# An antibody Fv against a bacterial DUF2087 protein

The target was a bacterial protein containing a DUF2087 domain, and the sequence used may be just one domain of it.

Target sequence: MDDALKPYLDAESRITRWPTRKMKQDRAPLLAYLAAKFALGTFYNEKQVNELLKQWHTFEDWALLRRELIEQGYLQRNANGQAYWRTPGEKAYQDKEF

Starting heavy and light variable domains: VH: QVQLVQSGAEVKKPGSSVKVSCKASGYTSTNYVFHWVRQAPGQGLEWIGWIAPANDVTEYNEKFKGKATITADESTNTAYMELSSLRSEDTAVYYCARGRLFDALYYWGQGTLVTVSS VL: DIQMTQSPSTLSASVGDRVTITCRSSQSIKDSNGANFLEWYQQKPGKAPKLLIYKASTLQSGVPARFSGSGSGTEFTLTISSLQPDDFATYYCFQSYTSTYTFGQGTKVEVK

Folding the sequences together gives this model.
């Protein structure tokens, strides 16, 4: 278990909060943890993505988590957003300018 | 056992188009994709693109965007690739192949020779 | 896109030789779990490619044990421990790490 994630996890291994700007270094490990819940090689629609994210966090902001997973490259989607899929690889969190 | 059967060889004139088919028999899964691969005479393999038929999701090698259009019919488990504005450089064997995203190409069709000559 | 570079381009060998082919990727194709998204294919003239090895080192069913794969990250090796007549062919590495897949340029193994 990654020690950086321990303060963010409850007894059911769900993410309990999004790291603040002061703790932004924890965002990449947290997104990697959530991405690992998606099966590699599987296609998901947006409802399925949201339902999976609801299983693994407690603060009811799956839209934030889905956006971050896409923007940071842990998930990809097609142009119309009807299909999502996990990508392999290590990611570094990148602050957005906008 | 999974088999991929492609349409027959084509002889085309420059400027025309061609549509090659690849029909899969055997196991089908919503997570399986069809790949298209080109091999020009005496040359190596080039990946063209893939399609996920259940989702109608595609991805292309940048080199083939605007040249190749990949489609599929999930009900017949068949993928298609259309090549437009054919040139002599498009002469090649075109293979279809099958696997999941981020996985090996386990199954291959027999190849379709497309010859472009004036 | 990830570029895949094989060496050598052509290799002359005799039956019984140990054959080594290398493949280098322009960036790591190893995921956070340590899996390497690298495949090897064999192709004979007029035939479709055949999968030999997936995930860098796992032999596909029905592939002779004289074939082995090794390497990690950006550098990979296909080895044929004792070349047989059936092994004269062209070999391709392939990255399955990104959704825009890439083949190496191929290595032709031919009779010395």
């Amino acid at each position: 278990m990654d020690d950086a994630l321990k303060p963010y996890l409850d007894a059911e291994s769900r993410i309990t909060r999004w790291p603040t700007r002061k703790m932004k270094q924890d965002r990449a490990p947290l997104l990697a943890y959530l991405a690992a819940k998606f099966a590699l090689g599987t296609f998901y629609n947006e409802k399925q993505v949201n339902e999976l994210l609801k299983q693994w966090h407690t603060f009811e902001d799956w839209a934030l988590l889905r956006r971050e997973l896409i923007e940071q490259g842990y998930l990809q989607r097609n142009a119309n957003g009807q299909a999502y899929w996990r990508t392999p690889g290590e990611k570094a969190y990148q602050d957005k300018e906008f | 056992q999974v088999q991929l059967v492609q349409s027959g060889a084509e002889v085309k004139k420059p400027g025309s188009s061609v549509k090659v088919s690849c029909k899969a028999s055997g196991y089908t899964s919503t997570n399986y994709v069809f790949h298209w691969v080109r091999q020009a005479p005496g040359q190596g393999l080039e990946w063209i693109g893939w399609i996920a038929p259940a989702n109608d999701v595609t991805e292309y090698n940048e080199k083939f965007k605007g040249k190749a259009t990949i489609t599929a019919d999930e009900s017949t488990n068949t993928a298609y690739m259309e090549l437009s504005s054919l040139r002599s450089e498009d002469t090649a064997v075109y293979y279809c192949a099958r696997g999941r995203l981020f996985d090996a190409l386990y199954y291959w069709g027999q190849g379709t020779l497309v010859t472009v000559s004036s | 896109d990830i570029q895949m570079t094989q060496s050598p381009s052509t290799l002359s060998a005799s039956v019984g030789d140990r054959v080594t082919i290398t493949c280098r990727s322009s960036q790591s194709i190893k995921d956070s779990n340590g899996a390497n998204f690298l495949e090897w294919y064999q192709q004979k003239p007029g035939k479709a490619p055949k999968l030999l090895i997936y995930k860098a080192s796992t032999l596909q069913s029905g592939v002779p044990a004289r074939f082995s794969g090794s390497g990690s990250g950006t550098e990979f090796t296909l080895t044929i421990s004792s070349l047989q007549p059936d092994d004269f062919a062209t070999y391709y590495c392939f990255q399955s790490y990104t959704s825009t897949y890439t083949f190496g340029q191929g290595t032709k193994v031919e009779v010395k």

The site consisted mostly of loops, running from target L40 to N45 and through parts of Q76 to E90, with W85 on a strand. Initially, the heavy chain surrounded target F43 and reached W85, while the light chain met the loop around P88. Numbering is sequential along each chain, with no antibody scheme applied.

All structures and binding outcomes here were computed, and none was checked by experiment. Each variant was compared with the incumbent, the best design up to that point.

## CDR-H2 and the edges of the site

The first variant combined N to F at heavy position 55 with S to N at light position 32, and was predicted to strengthen binding. Heavy F55 met target F43 and A83 as the asparagine had, but with a ring that plausibly suited those nonpolar neighbours better. Light N32 added a hydrogen bond to the backbone of target E90, while heavy R100 lost one to the backbone of target L40. Either change could have supplied the gain, and both were carried forward.

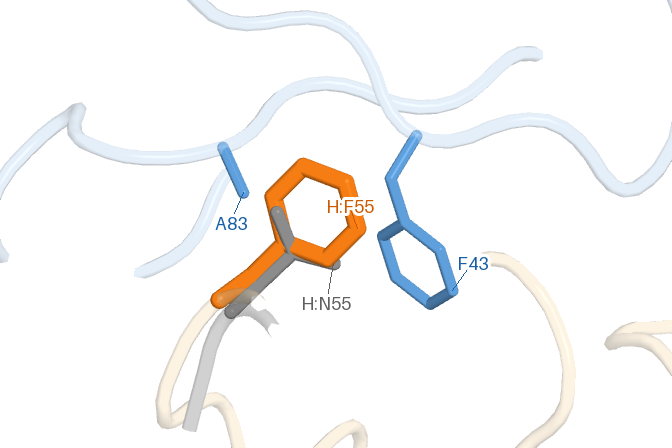
N to F at heavy 55 beside target F43 and A83, with the old side chain gray, the new one orange and target residues blue. The close-ups each come from a single predicted structure, whose polar contacts are dashed; the text counts only contacts that most of the models share.

With R to F at heavy 100 and N to F at light 33, predicted binding was about the same. Heavy 100 had grazed target G41 and T42 and now brushed only G41. Light 33 exchanged a marginal contact with target R86 for packing against A36. Both positions seemed peripheral, and the incumbent stayed.

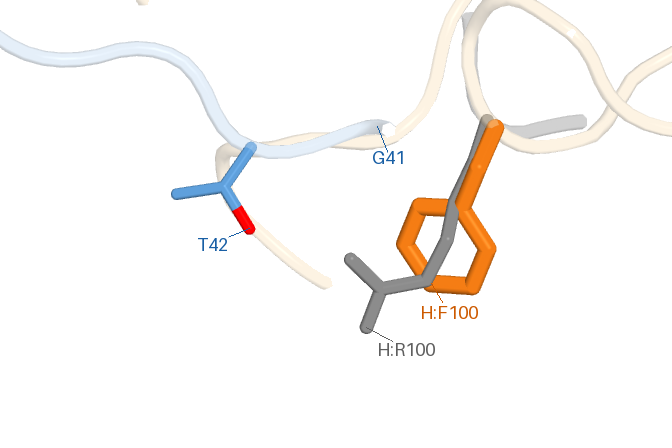
R to F at heavy 100, near target G41 and T42.

Three changes together, V to G at heavy 57, R to P at heavy 100 and Y to D at light 97, were predicted to destabilize the complex greatly. No reliable binding geometry emerged. Heavy V57 had rested on target N78 and W85, and light Y97 had covered P88 and G89. Replacing that ring with a charge could have been costly, as could altering loop flexibility with glycine and proline.

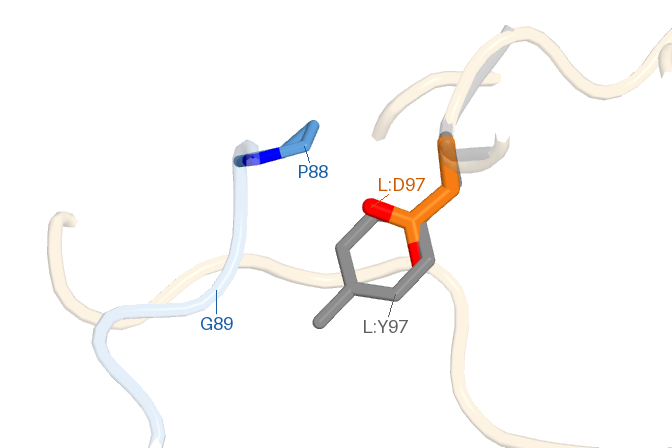
Y to D at light 97, overlaid on the earlier design's pose, with target P88 and G89.

Predicted binding was far weaker for F to W at heavy 55, V to M at heavy 57 and L to F at heavy 101. These residues had lain against target F43, N78, A83 and W85. Every replacement was larger, so crowding was a reasonable suspicion, but the variant could not be placed with confidence.

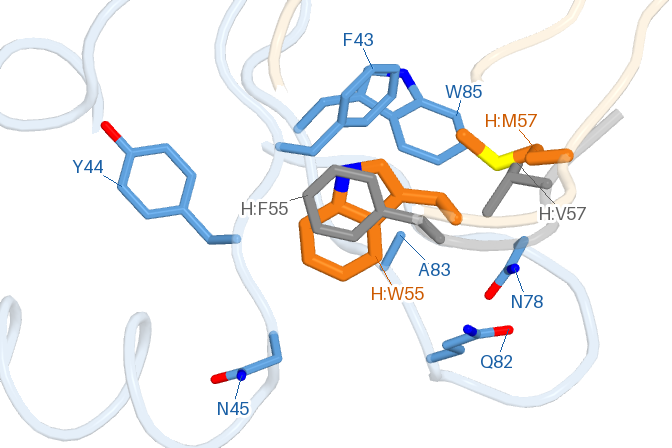
F to W at heavy 55 and V to M at heavy 57, with target F43, N78, A83 and W85.

## The patch around target L40 and P88

On its own, F to I at light 37 was predicted to weaken binding sharply. The phenylalanine had spanned target L40 and P88, and the variant had no dependable pose. Since isoleucine is also hydrophobic, the ring's reach and flat face probably mattered.

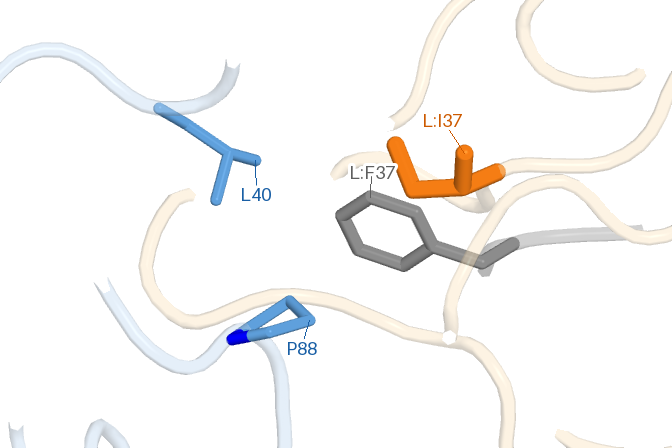
F to I at light 37, with target L40 and P88.

Pairing D to Y at light 31 with N to K at light 32 made predicted binding much weaker. Light D31 had rested on target P88, whereas the tyrosine also reached L40, R86 and G89 and hydrogen-bonded to R86. Heavy R100 regained its bond to the target L40 backbone too. However, light K32 lost the bond to target E90, and heavy F102 came away from L40 and T87. The new contacts may have come at the expense of more valuable ones.

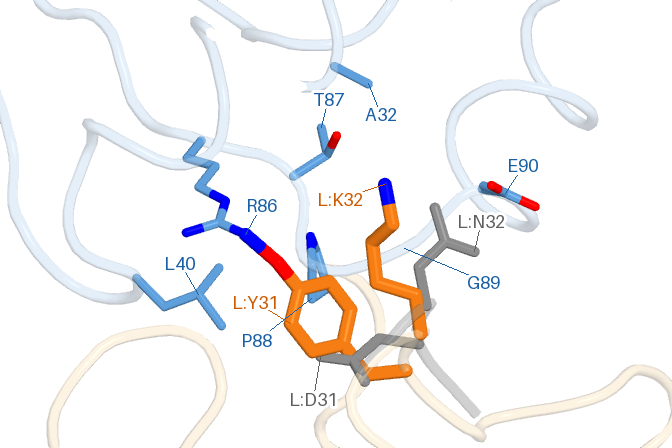
D to Y at light 31 and N to K at light 32, with target L40, R86, P88 and E90.

A single change, D to K at light 31, was predicted to destabilize the complex severely. No trustworthy arrangement remained in which to follow the contact with target P88. As with tyrosine, a short acidic side chain had given way to a larger one, suggesting that size, charge or the shape of CDR-L1 was important.

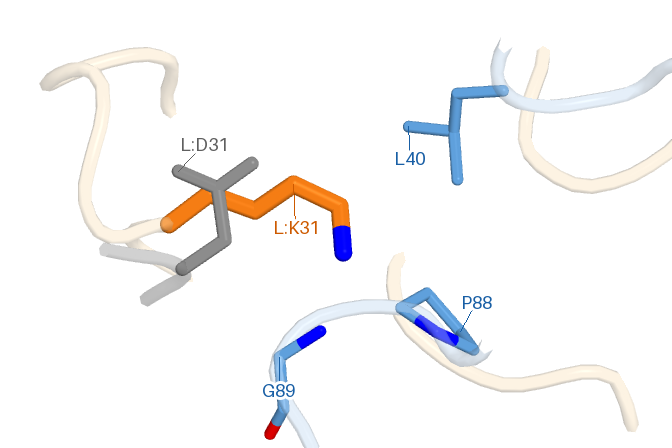
D to K at light 31, near target L40, P88 and G89.

For F to D at heavy 102, predicted binding was far weaker. The ring had nestled among target L40, W85, T87 and P88, and without it the pose was uncertain. A small carboxylate would presumably fill this largely nonpolar space poorly and be costly to strip of water.

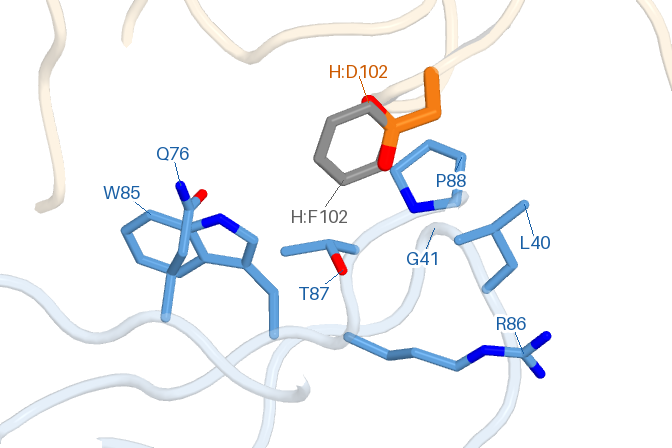
F to D at heavy 102, overlaid on the earlier design's pose, with target L40, W85, T87 and P88.

## Target F43 and the P88 loop

The combination of A to V at heavy 52, N to Y at light 32 and Y to V at light 97 was predicted to weaken binding greatly. Heavy 52 still touched target F43. Light Y32 gave up target E90 for a hydrogen bond to R86 and contact with Y93, and light V97 kept P88 but lost G89. Reduced coverage of that loop was a possible cause, though no change was isolated.

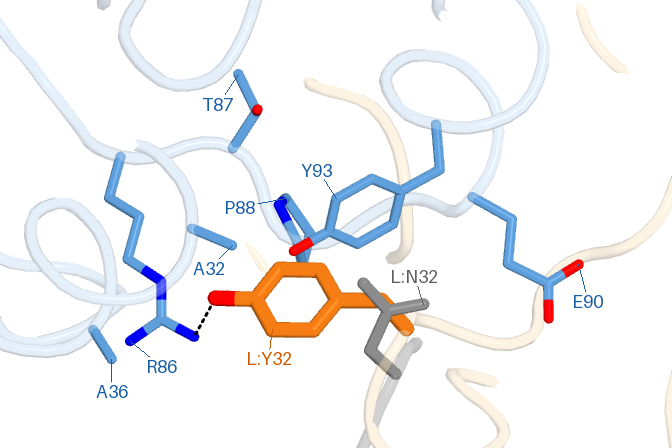
N to Y at light 32, with target R86, E90 and Y93.

Predicted binding was weaker with F to L at heavy 55 and Y to W at light 97. The leucine held target F43 but lost A83. The tryptophan still covered target P88 and G89, although light D31 slipped off P88. Retaining an aromatic ring at light 97 may have limited the damage.

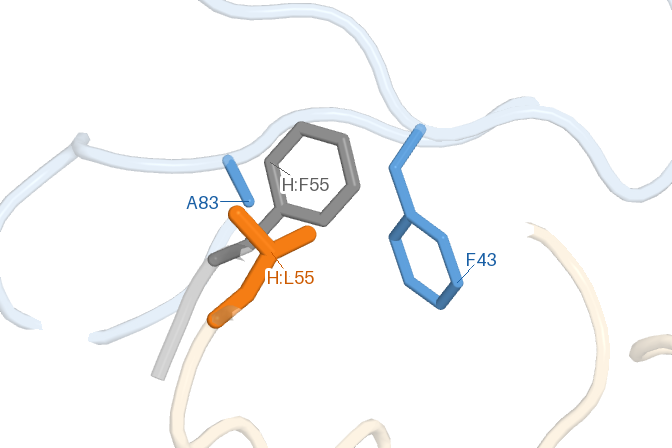
F to L at heavy 55, with target F43 and A83.

Changing A to N at heavy 52 was predicted to stabilize the complex, and this variant became the incumbent. Both side chains touched target F43, and the new packing appeared nearby: heavy F55 extended to target Y44 and N45, and heavy V57 to A83. The asparagine may have helped by seating CDR-H2 more closely against the target.

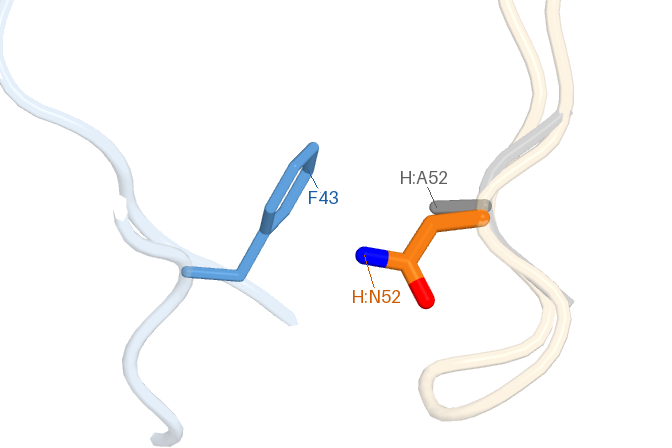
A to N at heavy 52, beside target F43.

## The rim and the heavy-chain loops

A to P at heavy 104 with N to S at light 32 left predicted binding essentially unchanged and was not adopted. Neither residue at heavy 104 made a lasting target contact. Light N32 by now only skimmed target P88 and E90, and serine similarly skimmed G89 and E90. Heavy F102 lost target T87 at no evident cost.

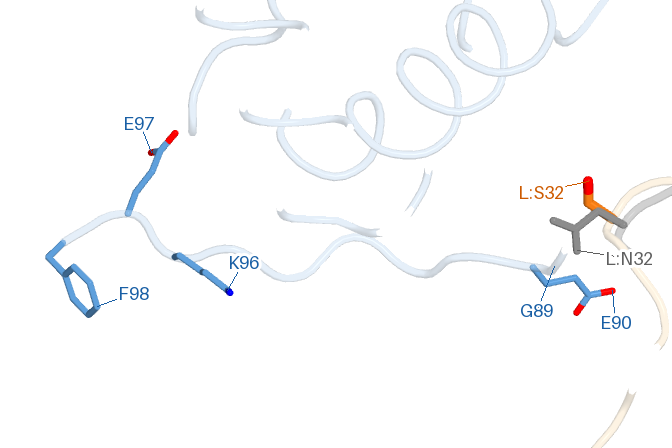
N to S at light 32, near target G89 and E90.

V to A at heavy 57 was also predicted to make little difference, so the incumbent remained. Alanine kept target N78 but gave up A83 and W85, suggesting that the valine's extra packing contributed little.

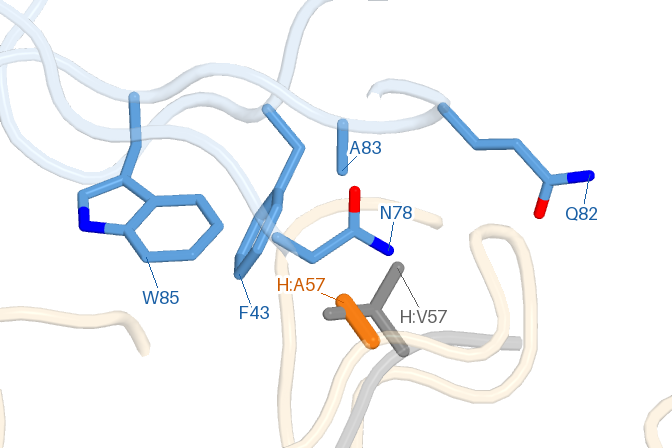
V to A at heavy 57, with target N78, A83 and W85.

Introducing D to P at heavy 56 and L to P at heavy 101 was predicted to weaken binding drastically, and no convincing pose was found. Heavy D56 had only grazed target Q82, but heavy L101 had bridged F43 and W85. The prolines might have removed that bridge, distorted the loops, or both.

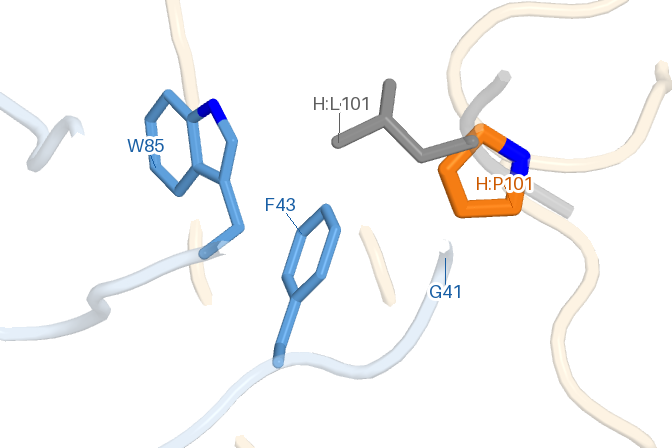
L to P at heavy 101, with target G41, F43 and W85.

Predicted binding was much weaker for F to W at heavy 55 with D to K at light 31. The original residues had met the target F43 and P88 regions respectively, and the variant had no well-defined placement. The lysine alone had already had this effect, so little could be learned about the tryptophan.

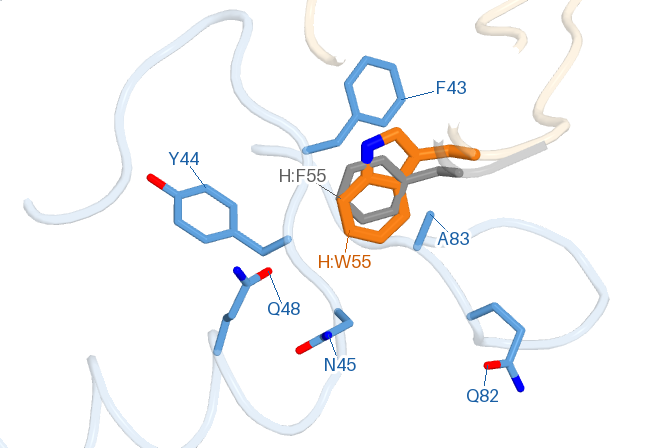
F to W at heavy 55, with target F43, Y44, N45 and A83.

Together, S to D at heavy 29, V to A at heavy 57 and N to S at light 32 were predicted to strengthen binding, and all were carried forward. Heavy 29 had no persistent target contact either way, and heavy A57 retained only target N78. Light S32 settled against target E90 and light S99 recovered a hydrogen bond to Q76, while heavy R100 lost one to the G41 backbone. The latter two changes had each appeared in neutral variants, which pointed to heavy D29 or the combination, but the contacts did not clearly explain the gain.

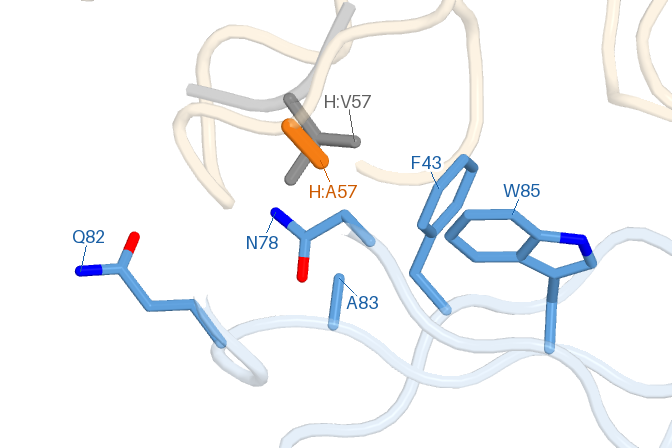
V to A at heavy 57, with target F43, N78, A83 and W85.

F to Y at heavy 55, F to T at light 37 and Y to H at light 97 were jointly predicted to destabilize the complex markedly. Heavy Y55 kept its packing and added a hydrogen bond to the target F43 backbone. But light T37 lost target L40 and P88, and light H97 only brushed P88 and G89. Heavy F102 also left target L40 and T87, and light S32 left E90. The aromatic cluster around target P88 appeared to have loosened.

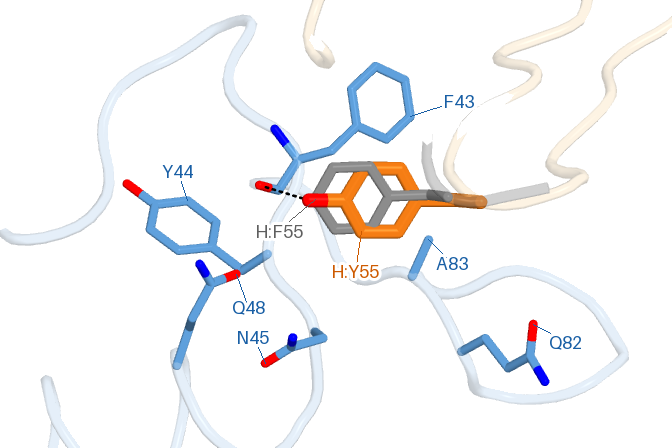
F to Y at heavy 55, with target F43, Y44, N45 and A83.

## What the target asks of a binder

The best design differed from the start by heavy D29, N52, F55 and A57, with light 32 back at serine. Its predicted binding was far stronger than the starting design's, and the modelled interface was moderately confident.

Final sequences: VH: QVQLVQSGAEVKKPGSSVKVSCKASGYTDTNYVFHWVRQAPGQGLEWIGWINPAFDATEYNEKFKGKATITADESTNTAYMELSSLRSEDTAVYYCARGRLFDALYYWGQGTLVTVSS VL: DIQMTQSPSTLSASVGDRVTITCRSSQSIKDSNGANFLEWYQQKPGKAPKLLIYKASTLQSGVPARFSGSGSGTEFTLTISSLQPDDFATYYCFQSYTSTYTFGQGTKVEVK

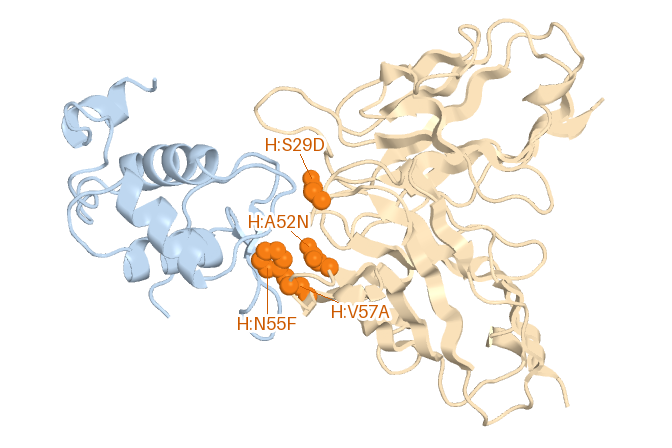
The final complex, with the target pale blue, the binder pale orange and side chains that differ from the start as orange spheres.

The predictions favor close packing on two adjoining patches. Around target F43 and W85, they favor heavy N52 and F55 alongside the retained V33, W50 and L101, with heavy N31 hydrogen-bonding to the F43 backbone. Around target L40 and P88, they favor phenylalanine at heavy 102 and light 37, aspartate at light 31 and, on less direct evidence, tyrosine at light 97.

The rim allowed more freedom: valine or alanine at heavy 57, serine or asparagine at light 32, and phenylalanine at heavy 100 and light 33. The predictions argue against shrinking the rings around target P88, putting a charge at heavy 102 or placing lysine at light 31. Added bulk or proline at heavy 101 also looked risky, though each was tried only with other changes. New hydrogen bonds did not compensate when the packing around target L40 and P88 was disturbed.